Interviewer: The target is a restriction endonuclease from an unclassified Paenibacillus, possibly just one domain of it.

Target sequence: MSFNNSFPPERMYPNAELSPEEYELFVLNYFRKTYPFAEIAHRKDIVGFDGVYNIDLTIRFEELGVHFLVLVECKHHKSPVKRDYVQVLKDRIRSSGAHKGILVSSSSFQCGATTYAKAHNIALIRVINDEFRYEIRSNRVP

Starting binder: DEEDKEEIKKLFKAAVKIYQAYFDSYYDDPDDPSPEEFEERLQELEDEFYPLIKELIEAGANIKQVEFLIFLF

In silico complex, binder last:
């Protein structure tokens, strides 16, 4: 009986040859399926009070007179996501007045990134073999 | 029915207001809360927010649209 440590790691990247833009579009397709009522845009400039920021994906939803904005950043590289990537996203949320941020990564999150994201209600999604898994979301279980 | 629609709209706006009040303080606060402090705040938010979501569903709100509110939380 082989041990689990001899199996391919769960950290294989989906579509490893995808460019950053192709990865963003792959992630965009996921969010369109998950939130069919939302407007999802790719590489849109968002004006904040202290600058203009090009965001990988934006999710906009309007219902009953309320406008929502969610910022999504995609990281498609081999190294684990550091805390500073999450800090940049937090600052863009603060600047733009967005309601939530999501950082999507094909690689793992460093402990400092996870701790920071949890403290600031920033969602972290890890993508393994086309499977989207929240590492940080909320404590709400359906 | 128009009464159900108005009730749904009222509940929806209340849920958004609660969410925004709780999470605005996260983005303005320079200090990171401890894991215990975060869990306590989240439990308080859940205790206030979840009953409104339940009322929305019971009033006949579109469940797909309500799923986005839950995601924000």
């Amino acid at each position: 009986m082989s041990f689990n440590n001899s199996f391919p790691p769960e950290r294989m990247y989906p579509n490893a040859e995808l460019s950053p833009e192709e990865y963003e579009l792959f992630v965009l397709n996921y969010f369109r399926k998950t939130y069919p009522f939302a407007e999802i845009a790719h590489r849109k400039d968002i004006v904040g009070f202290d600058g203009v920021y090009n965001i990988d994906l934006t999710i906009r939803f309007e219902e009953l007179g309320v406008h929502f904005l969610v910022l999504v950043e995609c990281k498609h590289h081999k190294s684990p996501v550091k805390r500073d990537y999450v800090q940049v996203l937090k600052d863009r949320i603060r600047s733009s007045g967005a309601h939530k941020g999501i950082l999507v990564s094909s690689s793992s999150f460093q402990c400092g990134a996870t701790t920071y994201a949890k403290a600031h209600n920033i969602a972290l999604i890890r993508v393994i073999n086309d499977e989207f898994r929240y590492e940080i979301r909320s404590n709400r279980v359906p | 029915d128009e009464e159900d629609k108005e009730e749904i709209k009222k509940l929806f706006k209340a849920a958004v207001k609660i969410y925004q009040a709780y999470f605005d303080s996260y983005y303005d606060d320079p200090d990171d809360p401890s894991p215990e402090e975060f869990e306590e705040r989240l439990q308080e938010l859940e205790d206030e927010f979840y009953p409104l979501i339940k009322e929305l569903i019971e009033a006949g709100a579109n469940i797909k649209q309500v799923e986005f509110l839950i995601f924000l939380f």

Designer: Every structure and binding effect discussed here is a computed prediction rather than a measurement.

Interviewer: The first step is I70→V, in the binder's third helix. What happens?

Designer: Predicted binding is essentially unchanged. The starting design has no reliable placement on the target, and the valine, one carbon smaller than isoleucine, makes no consistent contact. The starting design remains the incumbent, the best so far, on which each new mutation is made.

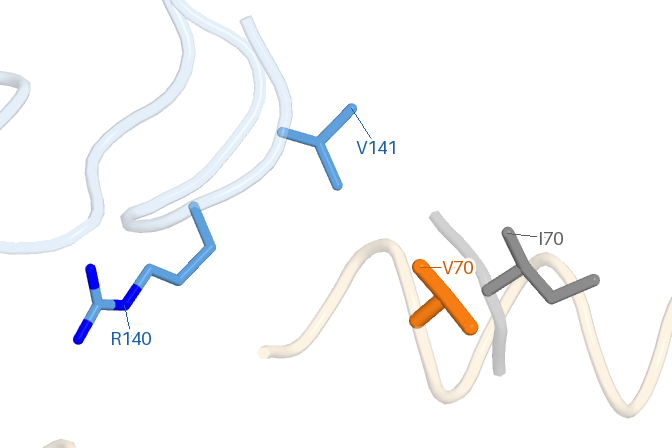
Binder I70→V near target R140 and V141, with the old side chain gray, the new one orange and target residues blue, as in every close-up. The close-ups each come from a single predicted structure, whose polar contacts are dashed; a bond that most other predictions lack is treated as absent in the text.

Interviewer: What about F23→Q, in the first helix?

Designer: The modelled interaction stays about the same. An aromatic ring gives way to a polar amide, but neither version docks convincingly, so there are no contacts to compare. The mutation is dropped.

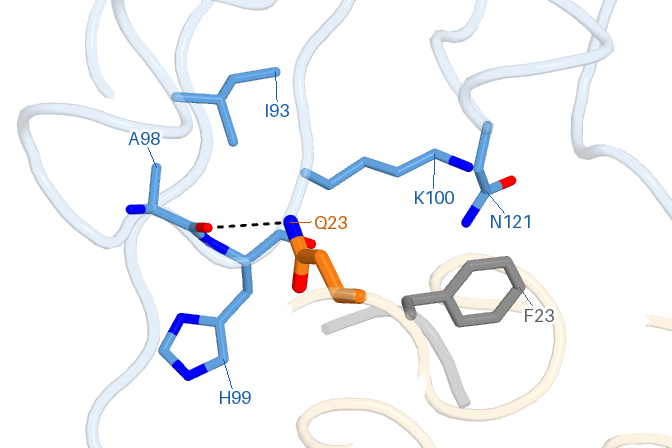
Binder F23→Q with target I93, A98, H99, K100 and N121.

Interviewer: And F12→K in the first helix, together with K64→H in the third?

Designer: That pair is predicted to impair binding and is discarded. One mutation puts a charge in place of a hydrophobic ring, and the other largely removes a charge. With the placement still uncertain, neither can be singled out.

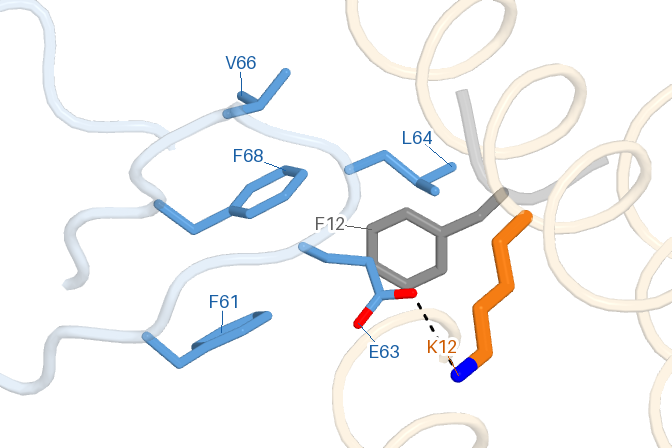
Binder F12→K with target F61, E63, L64, V66 and F68.

Interviewer: Does E39→K, in the second helix, make a difference?

Designer: Hardly any, by the model. Reversing this charge leaves the binder without a settled position, and the incumbent stands.

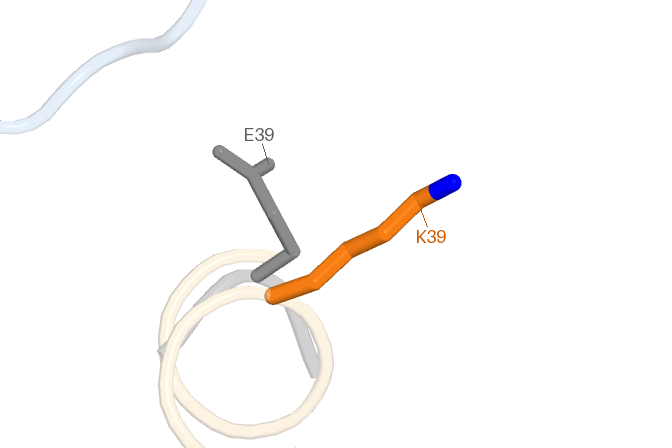
Binder E39→K, with the old binder laid onto the new pose and no target residue close enough to draw.

Interviewer: Suppose that position gets E39→D, alongside F71→Q in the third helix.

Designer: The combination is expected to hurt, so neither is kept. It shortens an acidic side chain and makes a hydrophobic one polar, but no dependable contacts show which matters.

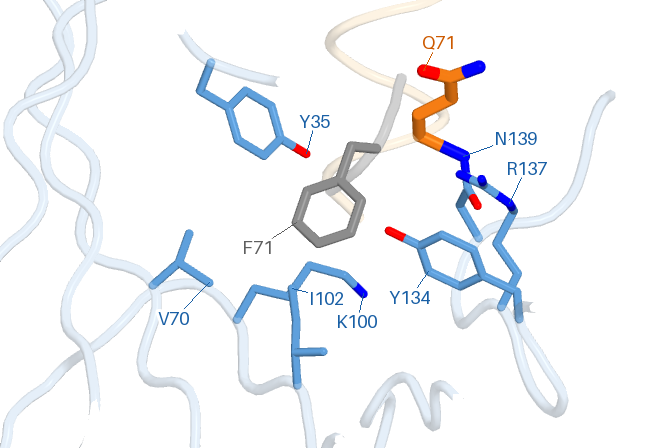
Binder F71→Q with target Y35, V70, K100, I102, Y134, R137 and N139.

Interviewer: How does Y27→A fare, in the first helix?

Designer: Predicted binding holds level, and the tyrosine stays. Alanine strips away the ring, but with docking unresolved before and after, this says little about its value in a formed interface.

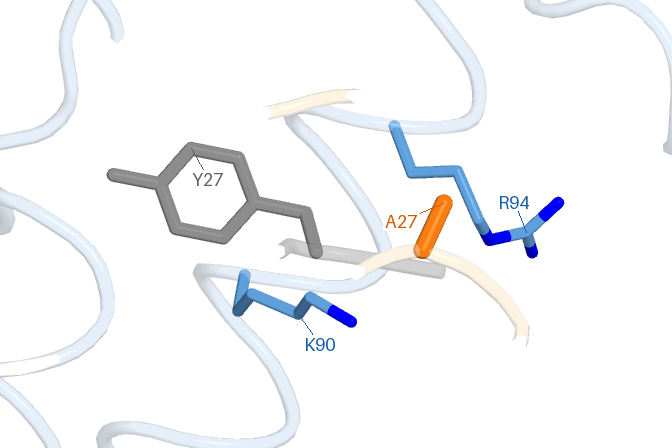
Binder Y27→A with target K90 and R94, the old binder laid onto the new pose.

Interviewer: Then E46→H, in the second helix?

Designer: The design is about as likely to bind as before, by the model. Exchanging an acid for a mostly neutral ring produces no trustworthy arrangement, and it isn't adopted.

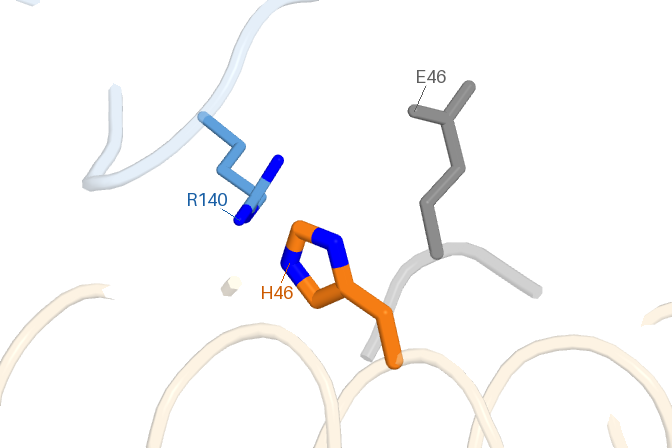
Binder E46→H beside target R140.

Interviewer: What comes of I8→F with Y19→R, both in the first helix?

Designer: The modelled interaction gets weaker, and both are set aside. Position 8 gains bulk while position 19 trades a ring for a positive charge. The binder's location remains too uncertain to explain the decline.

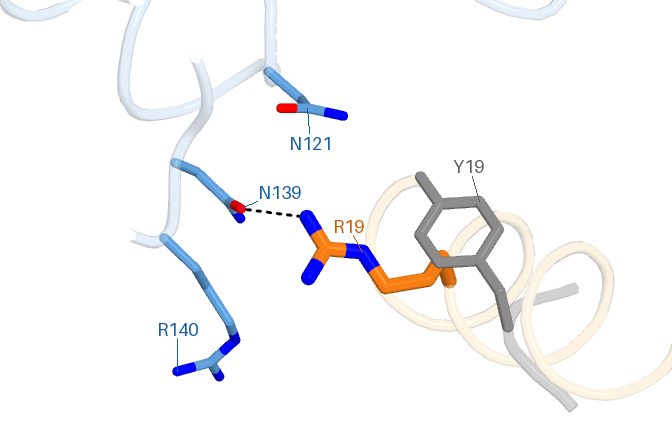
Binder Y19→R with target N121, N139 and R140, the old binder laid onto the new pose.

Interviewer: And Q20→N in the first helix, plus L72→E in the third?

Designer: Together they are predicted to impair binding. Asparagine suits helices less well than glutamine, and glutamate replaces a hydrophobic side chain with a charge. Either could cost something, but no reliable contacts settle it. The starting design is still the incumbent.

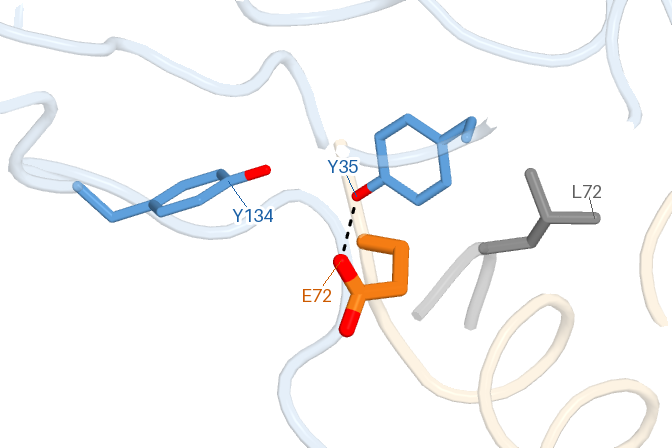
Binder L72→E with target Y35 and Y134, the old binder laid onto the new pose.

Interviewer: What about Y26→F in the first helix, combined with I70→V?

Designer: The modelled interface improves greatly, and this becomes the incumbent. The binder now has a defined placement, with its F26 against target A119, H120, N121 and N139, while its V70 has no consistent partner. Since I70→V alone changed little, Y26→F is the likelier cause, though the two may cooperate. Phenylalanine is tyrosine without the hydroxyl, so I infer that this spot accommodates a ring better without a polar tip that needs water or a hydrogen-bond partner.

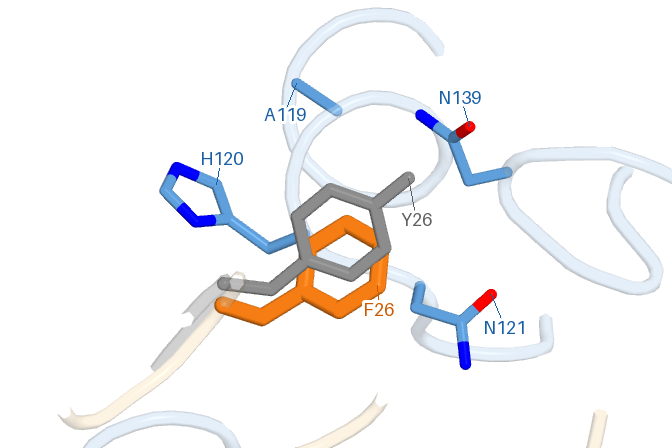
Binder Y26→F with target A119, H120, N121 and N139.

Interviewer: From there, what does F71→M do in the third helix?

Designer: It is expected to help, and it's carried forward. The phenylalanine touched target Y35, V70 and I102, whereas the methionine keeps only Y35, so the local contacts don't explain the gain. Elsewhere, binder F68 reaches target V70, and the backbone of binder F73 hydrogen-bonds to target N121. Binder Q65 loses its hydrogen bond to target E63, and the backbone of binder L72 loses one to target K100. Perhaps the flexible methionine lets the helix settle differently.

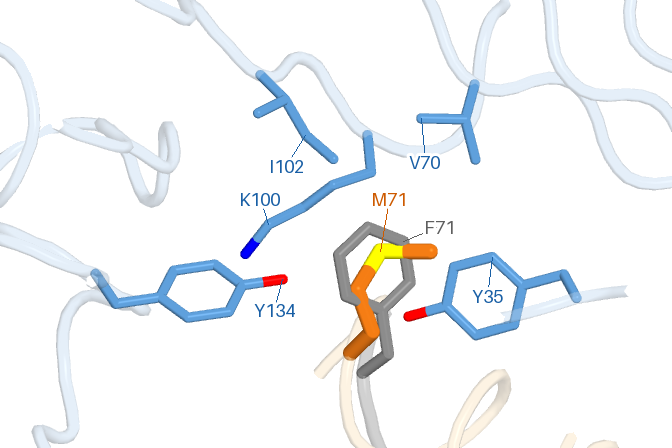
Binder F71→M with target Y35, V70, K100, I102 and Y134.

Interviewer: How about Q65→K, in the same helix?

Designer: The modelled interaction gets stronger, giving a new incumbent. The lysine rests against target F37 and F61, as the glutamine did, and adds a salt bridge to target E63. That plausibly suits the site, with a hydrocarbon stem for the rings and a positive tip for the acid. Binder K13, F26 and I57 also pick up contacts with target L64, A119 and V141, respectively, while binder Y22 lets go of target N121 and R140.

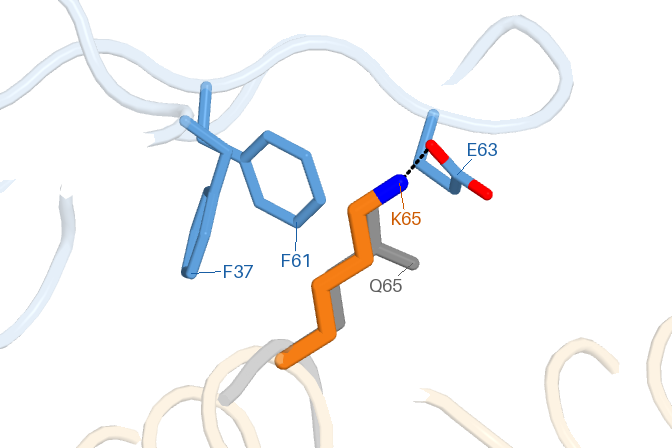
Binder Q65→K with target F37, F61 and E63.

Interviewer: Back in the first helix, what does F26→M do?

Designer: The modelled interface deteriorates, so phenylalanine stays. Methionine keeps target H120 and N121 and reaches N139, but loses A119. A salt bridge appears between binder E39 and target R140, while the hydrogen bond from binder F73's backbone to target R137 disappears. Taken with the earlier tyrosine, this suggests a preference for a flat ring with no polar tip.

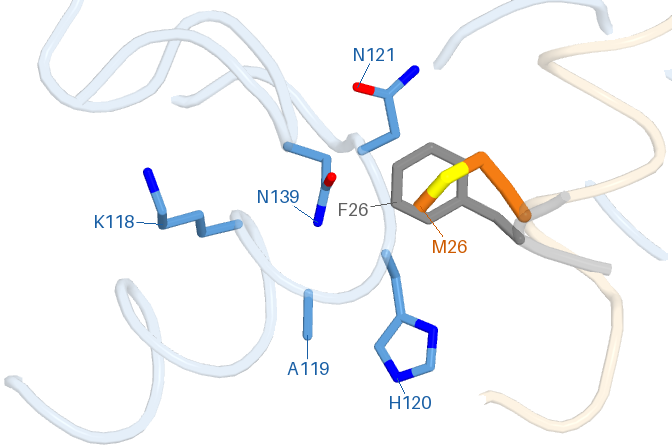
Binder F26→M with target K118, A119, H120, N121 and N139.

Interviewer: And F73→A, in the loop at the binder's C-terminus?

Designer: That is predicted to impair binding severely and is rejected. The residue's backbone hydrogen bonds to target N121 and R137 give way to one with S138, and the whole binder shifts. Binder Y19, F23 and F26 lose target H99, I93 and A119, respectively, despite new contacts elsewhere. Alanine has the same backbone atoms, so the ring may matter indirectly, by holding the terminus in position.

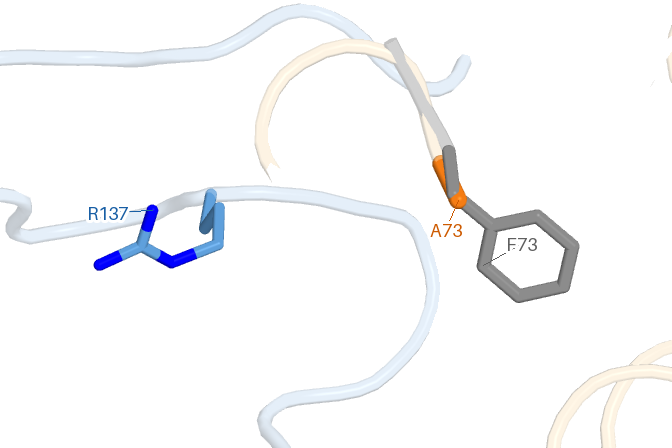
Binder F73→A beside target R137.

Interviewer: What happens with V70→N, in the third helix?

Designer: The design is far less likely to bind, by the model, and the incumbent stands. By now binder V70 lies against target N139, and with asparagine the binder no longer docks reliably. Isoleucine and valine behaved alike early on, so the position probably needs a nonpolar side chain. Asparagine may also unsettle the helix.

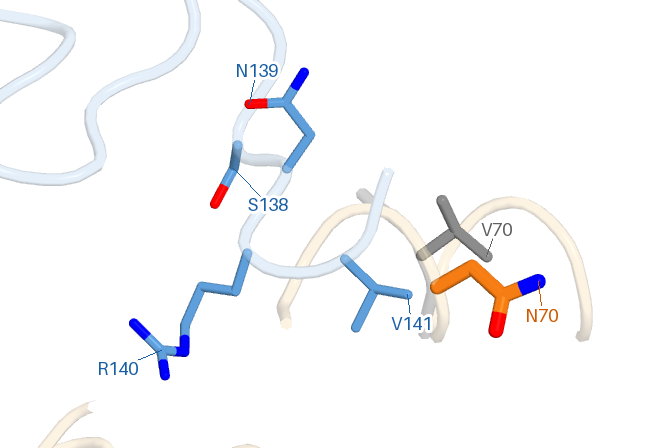
Binder V70→N with target S138, N139, R140 and V141.

Interviewer: What about F12→K in the first helix, this time alone?

Designer: The modelled interaction gets much weaker, so it's discarded. Binder F12 touches target E63, L64 and F68. Lysine keeps E63 and L64, even forming a salt bridge with E63, but loses target F68. Farther away, binder I57 leaves target V141, and binder F73's hydrogen bond to target R137 goes. A new charge pair apparently cannot make up for removing a ring from a largely hydrophobic patch.

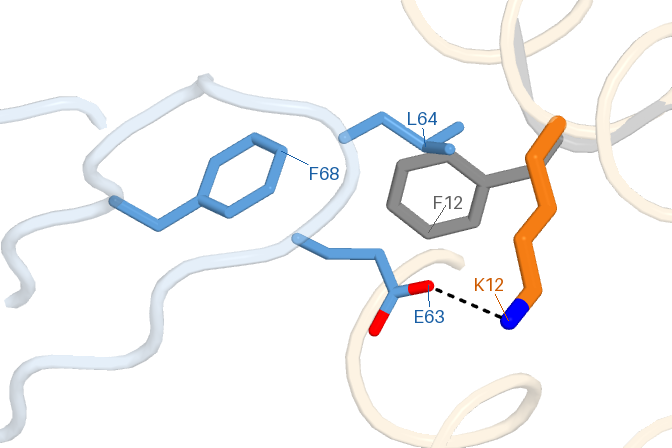
Binder F12→K with target E63, L64 and F68.

Interviewer: And the binder's own F68→L, in the third helix?

Designer: It is expected to hurt, and isn't kept. The binder's phenylalanine meets target Y35, F37, F61, F68 and V70. Leucine retains Y35, F37 and F61 but loses target F68 and V70. Binder V16 and L72 find new contacts, while binder F12, K65 and M71 give some up. Leucine is hydrophobic too, but seems too small to span this aromatic cluster.

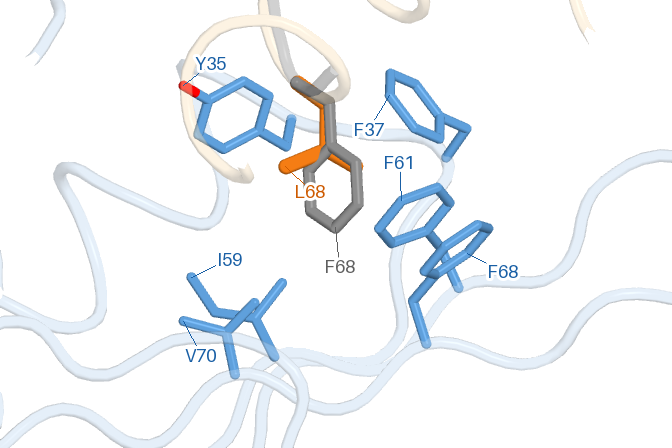
Binder F68→L with target Y35, F37, I59, F61, F68 and V70.

Interviewer: How does F12→M compare with the incumbent?

Designer: The modelled interface deteriorates, though less than with lysine, and phenylalanine stays. Methionine likewise holds target E63 and L64 but loses target F68, which binder V16 now touches. Binder K13 also slips off target L64. Both replacements suggest that staying hydrophobic limits the damage, while the ring fits best.

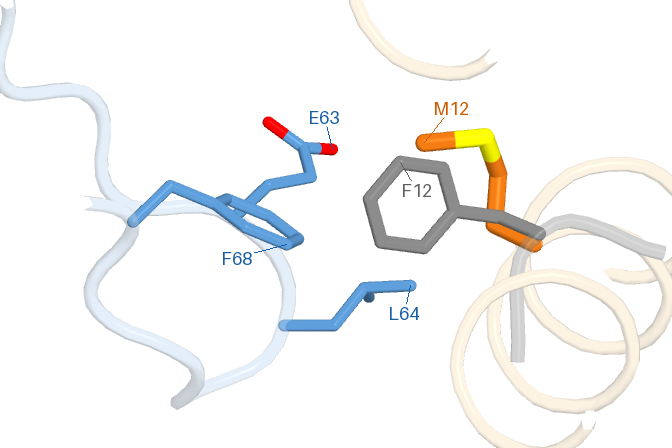
Binder F12→M with target E63, L64 and F68.

Interviewer: And K13→R, next door?

Designer: Predicted binding barely moves, so the incumbent keeps its lysine. Both side chains lie against target L64, presumably through their hydrocarbon stems, which would leave the kind of positive tip unimportant.

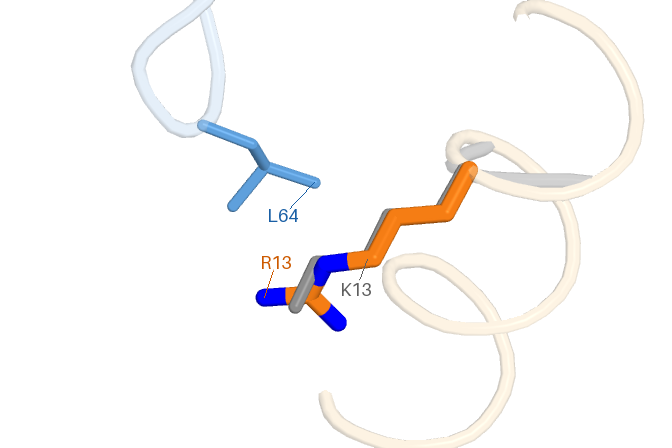
Binder K13→R beside target L64.

Interviewer: Which design is best overall?

Designer: The one carrying Y26→F, Q65→K, I70→V and F71→M. It is far more likely to bind than the starting design, by the model, and its interface is confidently predicted.

Final binder: DEEDKEEIKKLFKAAVKIYQAYFDSFYDDPDDPSPEEFEERLQELEDEFYPLIKELIEAGANIKKVEFLVMLF

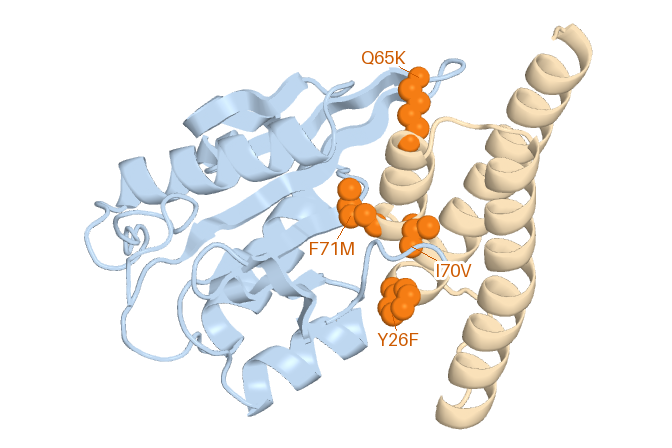
The whole final complex, with the target pale blue, the binder pale orange and side chains that differ from the start as orange spheres.

Interviewer: So what does this target want from a binder?

Designer: The predictions favor phenylalanines at several anchors. Binder F68 spans target Y35, F37, F61, F68 and V70, and binder F12 covers target E63, L64 and F68. Binder F26 sits against target A119, H120 and N121, and binder F73 supplies backbone hydrogen bonds to target N121 and R137.

Around those, they favor lysine at binder position 65, pairing with target E63, and a nonpolar residue such as valine at 70, beside target N139. Methionine is preferred over phenylalanine at 71, where in the final model it reaches target Y35, V70, K100, I102 and N139. Binder position 13 accepts lysine or arginine. Binder Y19, F23 and Y27 also meet the target, around H99, I93 and K90, but were changed only before a placement emerged, so their preferences remain open.

The predictions argue against replacing the anchor rings with smaller or more flexible side chains, against asparagine at binder position 70, and probably against a hydroxyl on the ring at 26. They favor a salt bridge that preserves hydrophobic contact, as at binder position 65, and disfavor one that sacrifices it, as at 12.